The target was Ferrous iron transport protein A from the TACK group.

Target sequence: MVEEVVPLSTMPAGSKGIIEQLSGGVGLTRRLMEMGMTAGTQVEVIRNDMGPIVVKTRGITIAIGRGMANHILVRKIM

Starting nanobody, numbered sequentially along the chain: QVQLQESGGGLVQAGGSLRLSCAASGSIPSNYSLTWYRQAPGKQREWVATMNSNGHKGYASSVEGRFTLSRDNAKNTVYLQMNSLKPEDTAVYYCNLFSSSASYWGQGTQVTVSS

Modelled complex:
Amino acid sequence: MVEEVVPLSTMPAGSKGIIEQLSGGVGLTRRLMEMGMTAGTQVEVIRNDMGPIVVKTRGITIAIGRGMANHILVRKIM
Amino acid sequence: QVQLQESGGGLVQAGGSLRLSCAASGSIPSNYSLTWYRQAPGKQREWVATMNSNGHKGYASSVEGRFTLSRDNAKNTVYLQMNSLKPEDTAVYYCNLFSSSASYWGQGTQVTVSS
Repeated sequence: MVEEVVPLSTMPAGSKGIIEQLSGGVGLTRRLMEMGMTAGTQVEVIRNDMGPIVVKTRGITIAIGRGMANHILVRKIM
Repeated sequence: QVQLQESGGGLVQAGGSLRLSCAASGSIPSNYSLTWYRQAPGKQREWVATMNSNGHKGYASSVEGRFTLSRDNAKNTVYLQMNSLKPEDTAVYYCNLFSSSASYWGQGTQVTVSS
């Protein structure tokens, strides 16, 4: 198994991963980086129901809109 | 545990369509994502499309607009409708079910698109 990448927007609550890649335009990528959503960073999904995706990263909890989360590709961790 | 069975692969002409199925059985967790990956000979496995248990979907840019995910909850089956197929879509397609506690793989189904 070489790659198990999915968009952050599709990860189930309680799951973890490492950010592999950010996609999208310069402005979106810059905004994601300013939120600490950089390649190599571990994320844990706290909530992923109907609203924004709530993740824990670098010791803090942040909410990410679904549009932005579609552009965060995460390598799943078991 | 969970068992996954892919089906629906085959040989099709370029421009044609196929529908893949991933049927899940066993102790299926309530919160999961189900992903299609594909692997051509000598290449790395690549992400194709994902649907989570809440119905959120994502597609790789190479297939967006041509491939569509759907689900039949009564049958615990996720479908991948593949339209406008190209020779570069030729691969073994695998489904994966991922939860906070486990990851399960199907055996794969071959899709061959001839020119």

Every structure and binding outcome below was computed, and none was measured experimentally.

## Trial 1: Gly58Ala

Gly58, in the binder's CDR2, lay at the edge of contact with target Pro7 and Thr10. Gly58Ala was predicted to improve binding and became the baseline. Ala58 only grazed Thr10, while a hydrogen bond to the target's Asp49 backbone passed from binder His56 to Asn54, and binder Thr50 lost contact with target Val6. The methyl group may have steadied CDR2.

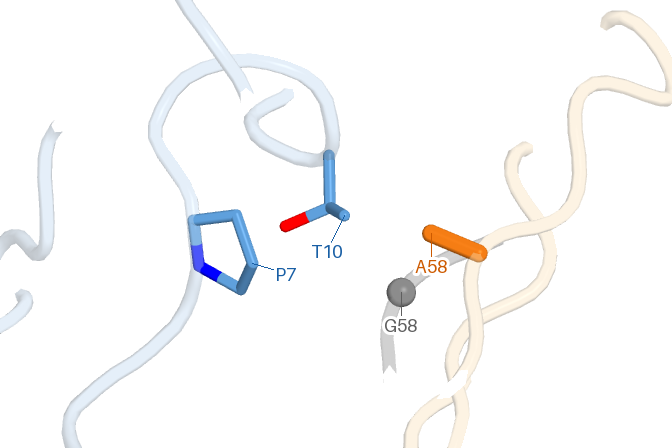
Gly58Ala near target Pro7 and Thr10, with the old residue in gray, the new in orange and the target in blue. Only one of the repeated predictions is pictured each time, with dashes for its possible hydrogen bonds; a bond that most other predictions lack is treated as absent in the text.

## Trial 2: Ser100Asp

Ser100Asp added a charge in CDR3, where serine packed against target Gly14. The predicted loss was large, and no reliable complex emerged. A carboxylate may be costly to shield from water so close to the target's backbone.

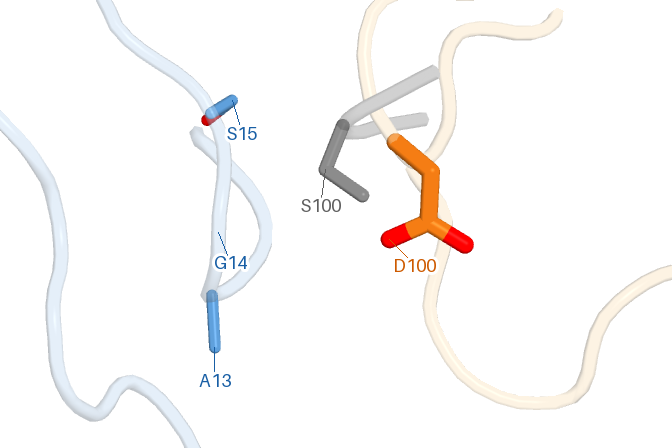
Ser100Asp beside target Ala13, Gly14 and Ser15.

## Trial 3: Ser100Ala

Ser100Ala removed the hydroxyl from the same residue facing target Gly14. Predicted binding was essentially unchanged, and the baseline kept serine. Alanine made the same contact, suggesting that small size mattered more than the hydroxyl.

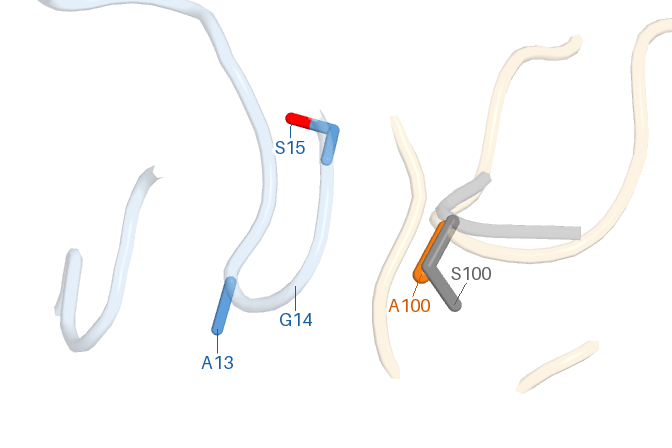
Ser100Ala with target Ala13, Gly14 and Ser15.

## Trial 4: Tyr32Thr + Phe98Leu

Tyr32 in CDR1 brushed target Pro12, while Phe98 in CDR3 rested on target Pro12, Ser15, Lys76 and Met78. Tyr32Thr + Phe98Leu was predicted to weaken binding severely, leaving no dependable pose. Leucine may have covered this patch less well than a flat ring, although neither edit was tested alone.

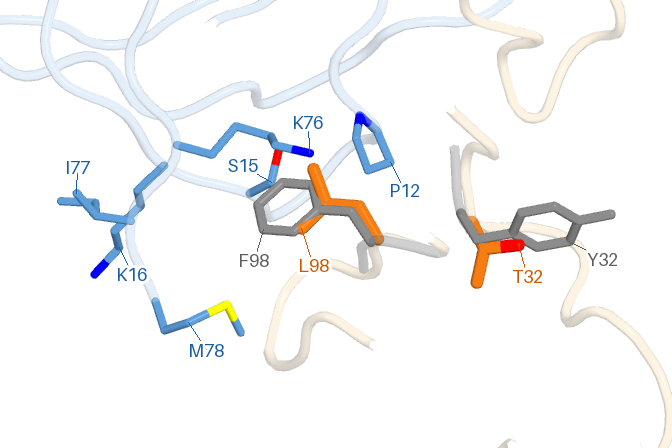
Tyr32Thr + Phe98Leu overlaid on the baseline pose, near target Pro12, Ser15, Lys76 and Met78.

## Trial 5: Tyr32Ile + Phe98Trp

This pair replaced the same residues, Tyr32 beside target Pro12 and Phe98 on the patch from Pro12 to Met78. The modelled interaction got weaker. Ile32 remained marginal, and Trp98 reached target Val6 and Met11 but lost Met78. The larger ring may have fitted less well, or the change at 32 may have been responsible.

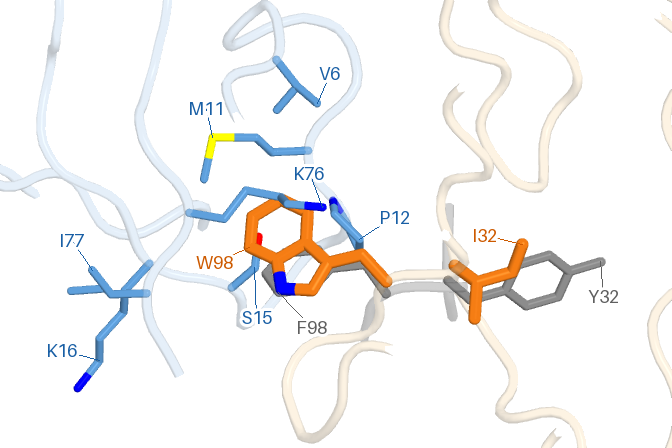
Tyr32Ile + Phe98Trp among target Val6, Met11, Pro12, Ser15 and Lys76.

## Trial 6: Phe98Tyr + Ala102Gly

Both edits lay in CDR3, where Ala102 skimmed target Met78, one of Phe98's packing partners. A large predicted loss followed. Tyr98 kept the ring's contacts and added hydrogen bonds to the backbone of target Lys16 and Ile77, while binder Arg45 formed a salt bridge with target Glu3. Gly102 stayed peripheral. These contacts did not explain the loss; burying a hydroxyl or loosening the loop might have contributed.

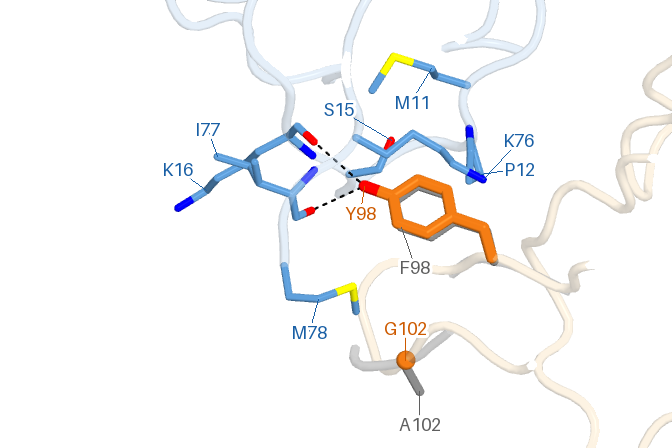
Phe98Tyr + Ala102Gly near target Pro12, Lys16, Lys76, Ile77 and Met78.

## Trial 7: His56Leu + Ser101Trp

His56 in CDR2 leaned on Arg66 in a target helix, and Ser101 in CDR3 just reached target Met78. The pair was predicted to impair binding. Leu56 still met Arg66, but Trp101 found no stable partner. Binder Asn54 lost its hydrogen bond to the target's Asp49 backbone, while binder Asn31 gained one to that of Ala13. Leucine may suit the polar surroundings of Arg66 poorly, though its effect was not isolated.

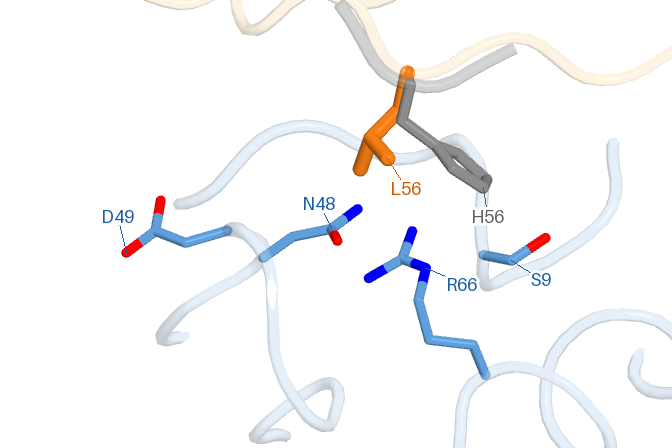
His56Leu beside target Ser9, Asn48, Asp49 and Arg66.

## Trial 8: Ser33Asp + Ser103Asp

Ser33 in CDR1 lightly touched target Thr10 and Pro12, as Ser103 in CDR3 did target Met78. With two aspartates, the modelled interaction got much weaker and no trustworthy pose was found. Both charges would have faced uncharged residues, probably with little to repay the loss of surrounding water.

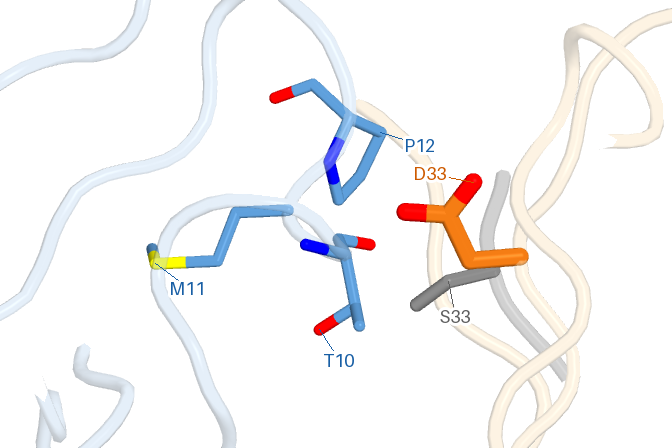
Ser33Asp superimposed on the baseline pose, by target Thr10, Met11 and Pro12.

## Trial 9: Tyr32His + His56Tyr

Tyr32 had little contact with target Pro12, and His56 packed against target Arg66. Exchanging their residue types was predicted to strengthen binding, and both edits entered the baseline. His32 remained peripheral, whereas Tyr56 packed against target Ser9 and Arg66 and hydrogen-bonded to Asn70. A ring that can lie along arginine while extending a hydroxyl plausibly suited this helix, though the gain belonged to the pair.

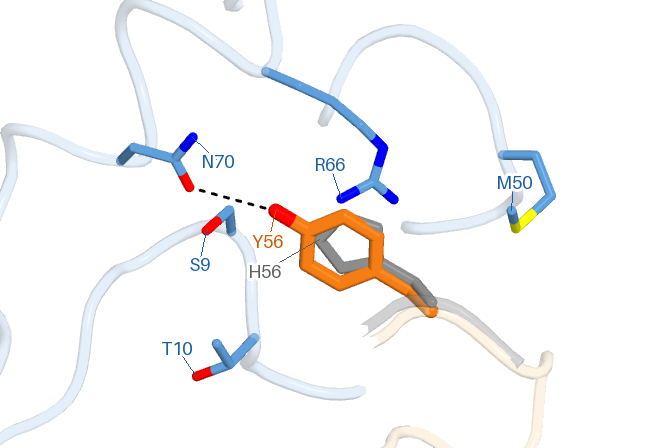
His56Tyr among target Ser9, Thr10, Arg66 and Asn70.

## Trial 10: Tyr56Pro + Phe98Gln

These edits removed two rings: Tyr56, which engaged target Ser9, Arg66 and Asn70, and Phe98, which covered target Pro12, Ser15, Lys76 and Met78. Binding was predicted to weaken sharply, and the complex could not be placed with confidence. Both packing surfaces were probably compromised, and proline may also have distorted CDR2.

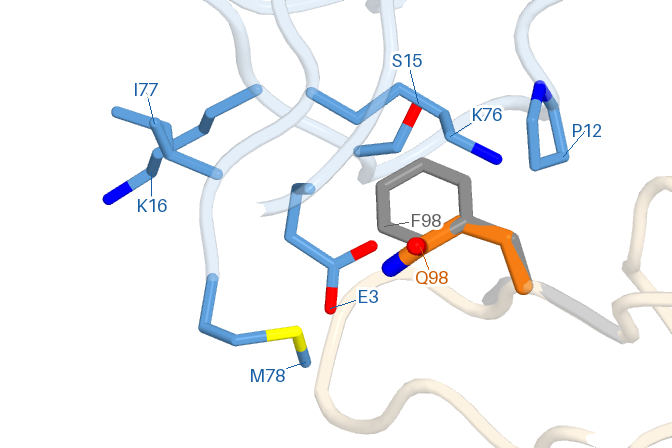
Phe98Gln laid onto the baseline pose, near target Pro12, Ser15, Lys76 and Met78.

## Trial 11: Tyr56Asn + Ala102Asn

Asparagine replaced both Tyr56, bound to target Ser9, Arg66 and Asn70, and Ala102, at the fringe of target Met78. The result was a predicted loss. Asn56 hydrogen-bonded to the target's Asp49 backbone but kept none of tyrosine's contacts, and Asn102 stayed marginal. The new bond apparently did not make up for the ring.

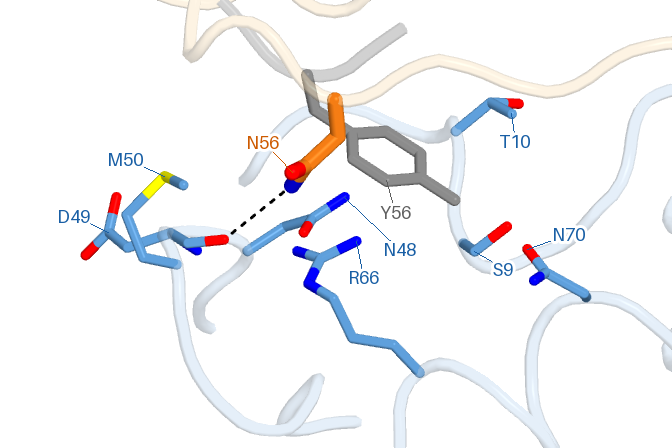
Tyr56Asn near target Ser9, Asp49, Arg66 and Asn70.

## Trial 12: Ser100Thr

Ser100Thr added a methyl branch to the residue lying against target Gly14. The edit was predicted to impair binding. Thr100 kept that contact, binder Asn31 gained a hydrogen bond to the target's Ala13 backbone, and binder Tyr56 reached target Thr10. The contacts gave no explanation, but with alanine tolerated and aspartate disfavored, space here was probably tight.

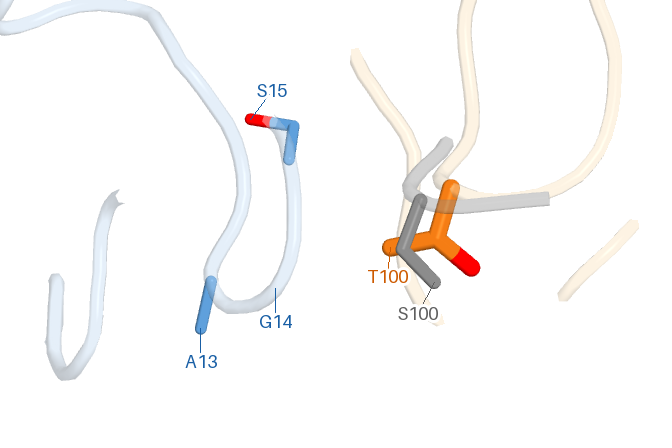
Ser100Thr next to target Ala13, Gly14 and Ser15.

## Trial 13: Ser33Thr + Asn52Ser

Ser33 grazed target Thr10 and Pro12, while Asn52 in CDR2 packed against Thr10 and hydrogen-bonded to its backbone. The modelled interaction became far weaker. Thr33 packed along target Thr10, Met11 and Pro12, and binder Tyr56 reached Thr10, but Ser52 lost the hydrogen bond and nearly all contact. Serine may have been too short, or the branched threonine may have crowded this target loop.

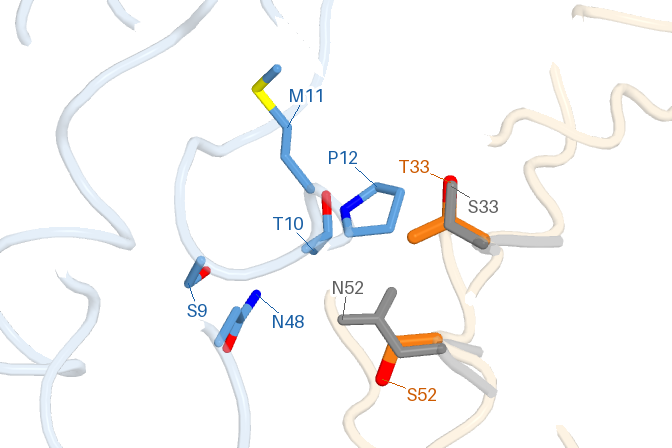
Ser33Thr + Asn52Ser by target Thr10, Met11, Pro12 and Asn48.

## Trial 14: Ser33Phe + Phe98Trp

Both edits added bulk around target Pro12, which Ser33 brushed and Phe98 packed against. The predicted loss was severe, with no credible pose. Tryptophan at 98 had still allowed a pose in trial 5, so two large rings competing for the same space was a plausible cause.

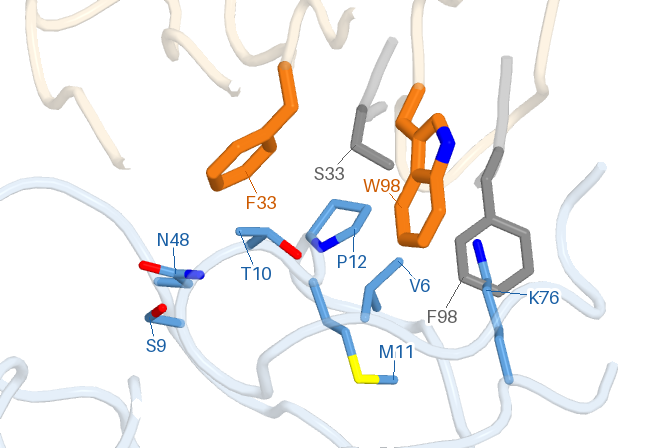
Ser33Phe + Phe98Trp near target Val6, Thr10, Met11, Pro12 and Lys76.

## Trial 15: Ser33Asn

Ser33Asn placed an amide where serine only just reached target Thr10 and Pro12. It was predicted to improve binding and joined the baseline. Asn33 hydrogen-bonded to the Thr10 backbone and packed against Pro12. Binder Tyr37 gained a hydrogen bond to the target's Val5 backbone, and binder Tyr56 and Phe98 added packing with target Thr10 and Met11, respectively. The neutral amide could donate a hydrogen bond, unlike aspartate, and probably had the reach that serine lacked.

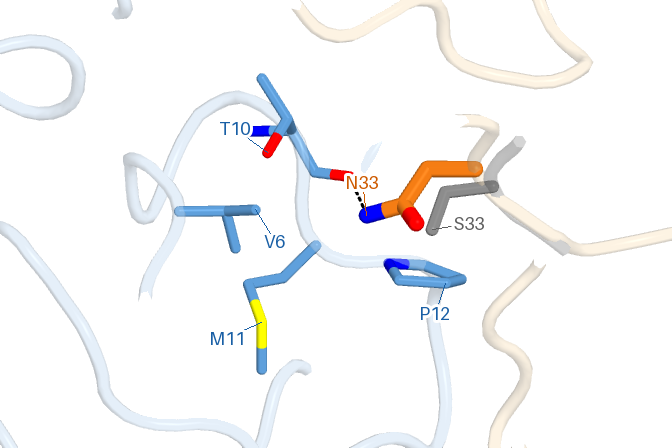
Ser33Asn with target Val6, Thr10, Met11 and Pro12.

## Trial 16: Tyr56Ser + Ser103Phe

Tyr56 now packed against target Ser9, Thr10 and Arg66 and bonded to Asn70, while Ser103 hardly met target Met78. The pair was predicted to weaken binding greatly. Ser56 made only a hydrogen bond to Arg66, and Phe103 settled against target Glu4 and Lys76. Binder Arg45, Asn52 and Phe98 lost packing with target Glu4, Thr10 and Met78, respectively. Removing one ring and inserting another may have shifted the whole interface.

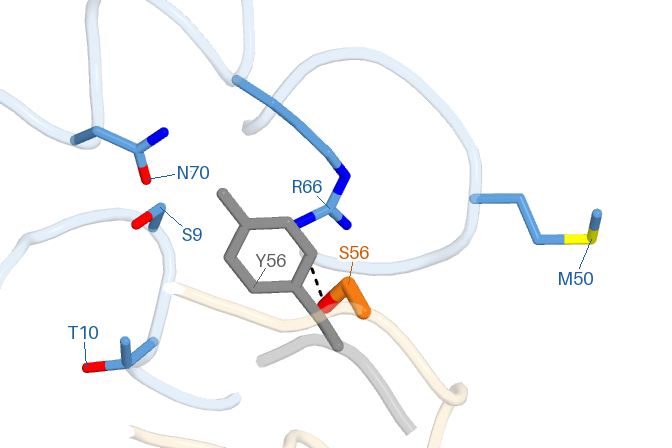
Tyr56Ser near target Ser9, Thr10, Arg66 and Asn70.

## Trial 17: Tyr56Glu

Tyr56Glu put a negative charge in place of the ring contacting target Ser9, Thr10, Arg66 and Asn70. This single edit gave a large predicted loss and no reliable pose. Although glutamate could in principle pair with Arg66, it lacked the ring's packing surface and may have been repelled by target Asp49.

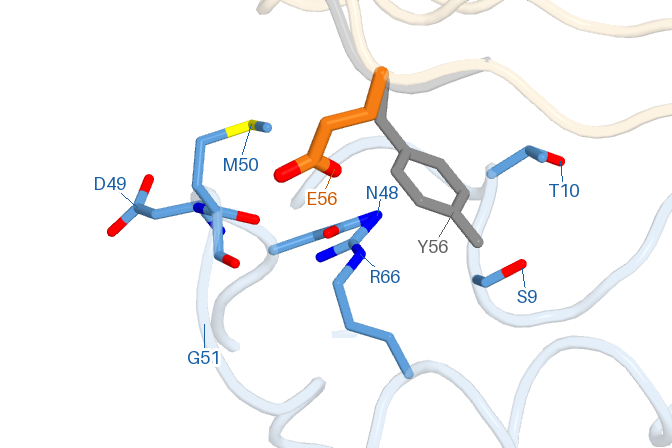
Tyr56Glu overlaid on the baseline pose, among target Ser9, Thr10, Asp49 and Arg66.

## Trial 18: Ala58Thr

Ala58Thr enlarged a CDR2 residue in faint contact with target Pro7, Thr10 and Asn70. The modelled interaction weakened. Thr58 packed against Thr10, but binder Tyr56 no longer did, suggesting that the branched side chain displaced a more useful contact.

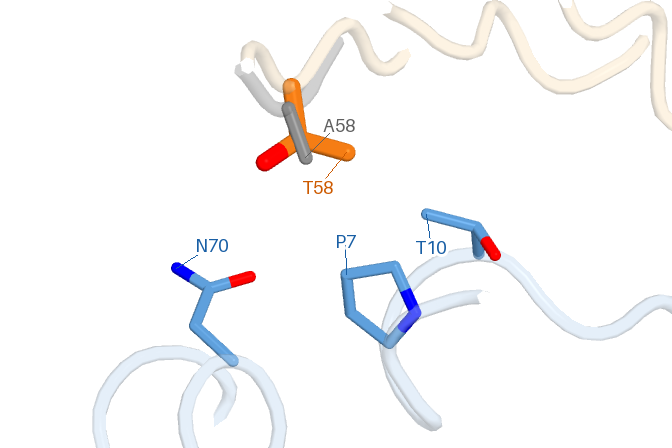
Ala58Thr beside target Pro7, Thr10 and Asn70.

## Trial 19: Asn52Leu + Asn54Thr

In CDR2, Asn52 packed against target Thr10, while Asn54 touched target Met50 and hydrogen-bonded to the backbone of Asn48 and Asp49. Replacing both gave a predicted gain, and the pair was carried forward. Leu52 packed against target Pro12 and Asn48, and binder Phe98 extended to target Ile77. Thr54 lost both hydrogen bonds and retained only slight contact. Nonpolar packing may have outweighed bonds for which water competes, although the edits were not separated.

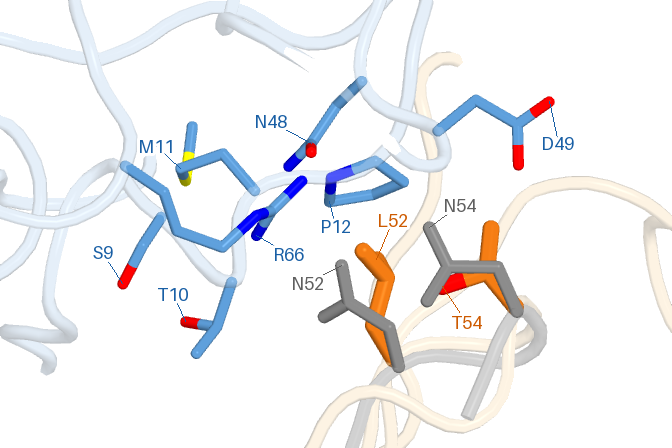
Asn52Leu + Asn54Thr near target Thr10, Pro12, Asn48 and Asp49.

## Final design and the target's preferences

The best design carried Tyr32His + Ser33Asn + Asn52Leu + Asn54Thr + His56Tyr + Gly58Ala. It was predicted to bind far more strongly than the starting nanobody, with a confidently modelled interface.

Final sequence: QVQLQESGGGLVQAGGSLRLSCAASGSIPSNHNLTWYRQAPGKQREWVATMLSTGYKAYASSVEGRFTLSRDNAKNTVYLQMNSLKPEDTAVYYCNLFSSSASYWGQGTQVTVSS

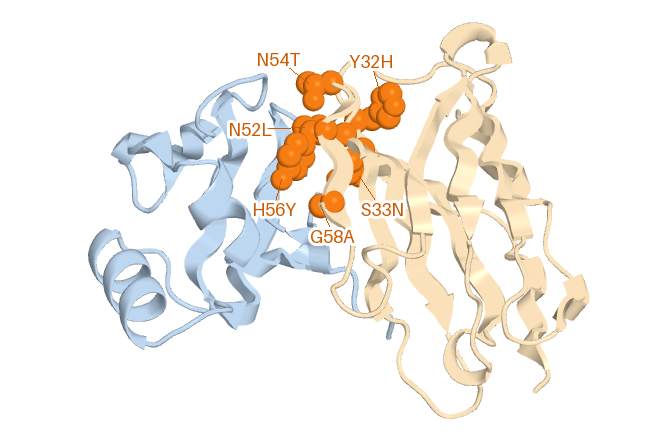
The final complex, with the target in pale blue, the binder in pale orange and side chains differing from the start as orange spheres.

The predictions favored two aromatic anchors on the binder. Phe98 covered target Met11, Pro12, Ser15 and Lys76 to Met78; every replacement accompanied a predicted loss, though always with a second edit. Tyr56 packed against target Ser9, Thr10 and Arg66 and hydrogen-bonded to Asn70.

Along the target's Thr10 to Pro12 loop, the predictions favored a neutral amide at binder position 33 and, together with Thr54, a leucine at 52. Small residues suited the tighter spots: alanine at 58, and serine or alanine at 100. Binder Thr35, Tyr37, Trp47, Thr50, Asn96 and Trp105 completed the interface with target Glu4, Val6, Pro7, Thr10 and Lys76, but were never varied.

The predictions argued against acidic residues at binder positions 56 and 100 or at 33 and 103 together, against branching at 58 or 100, and against crowding target Pro12 with large rings. Extra contacts alone did not ensure a predicted gain.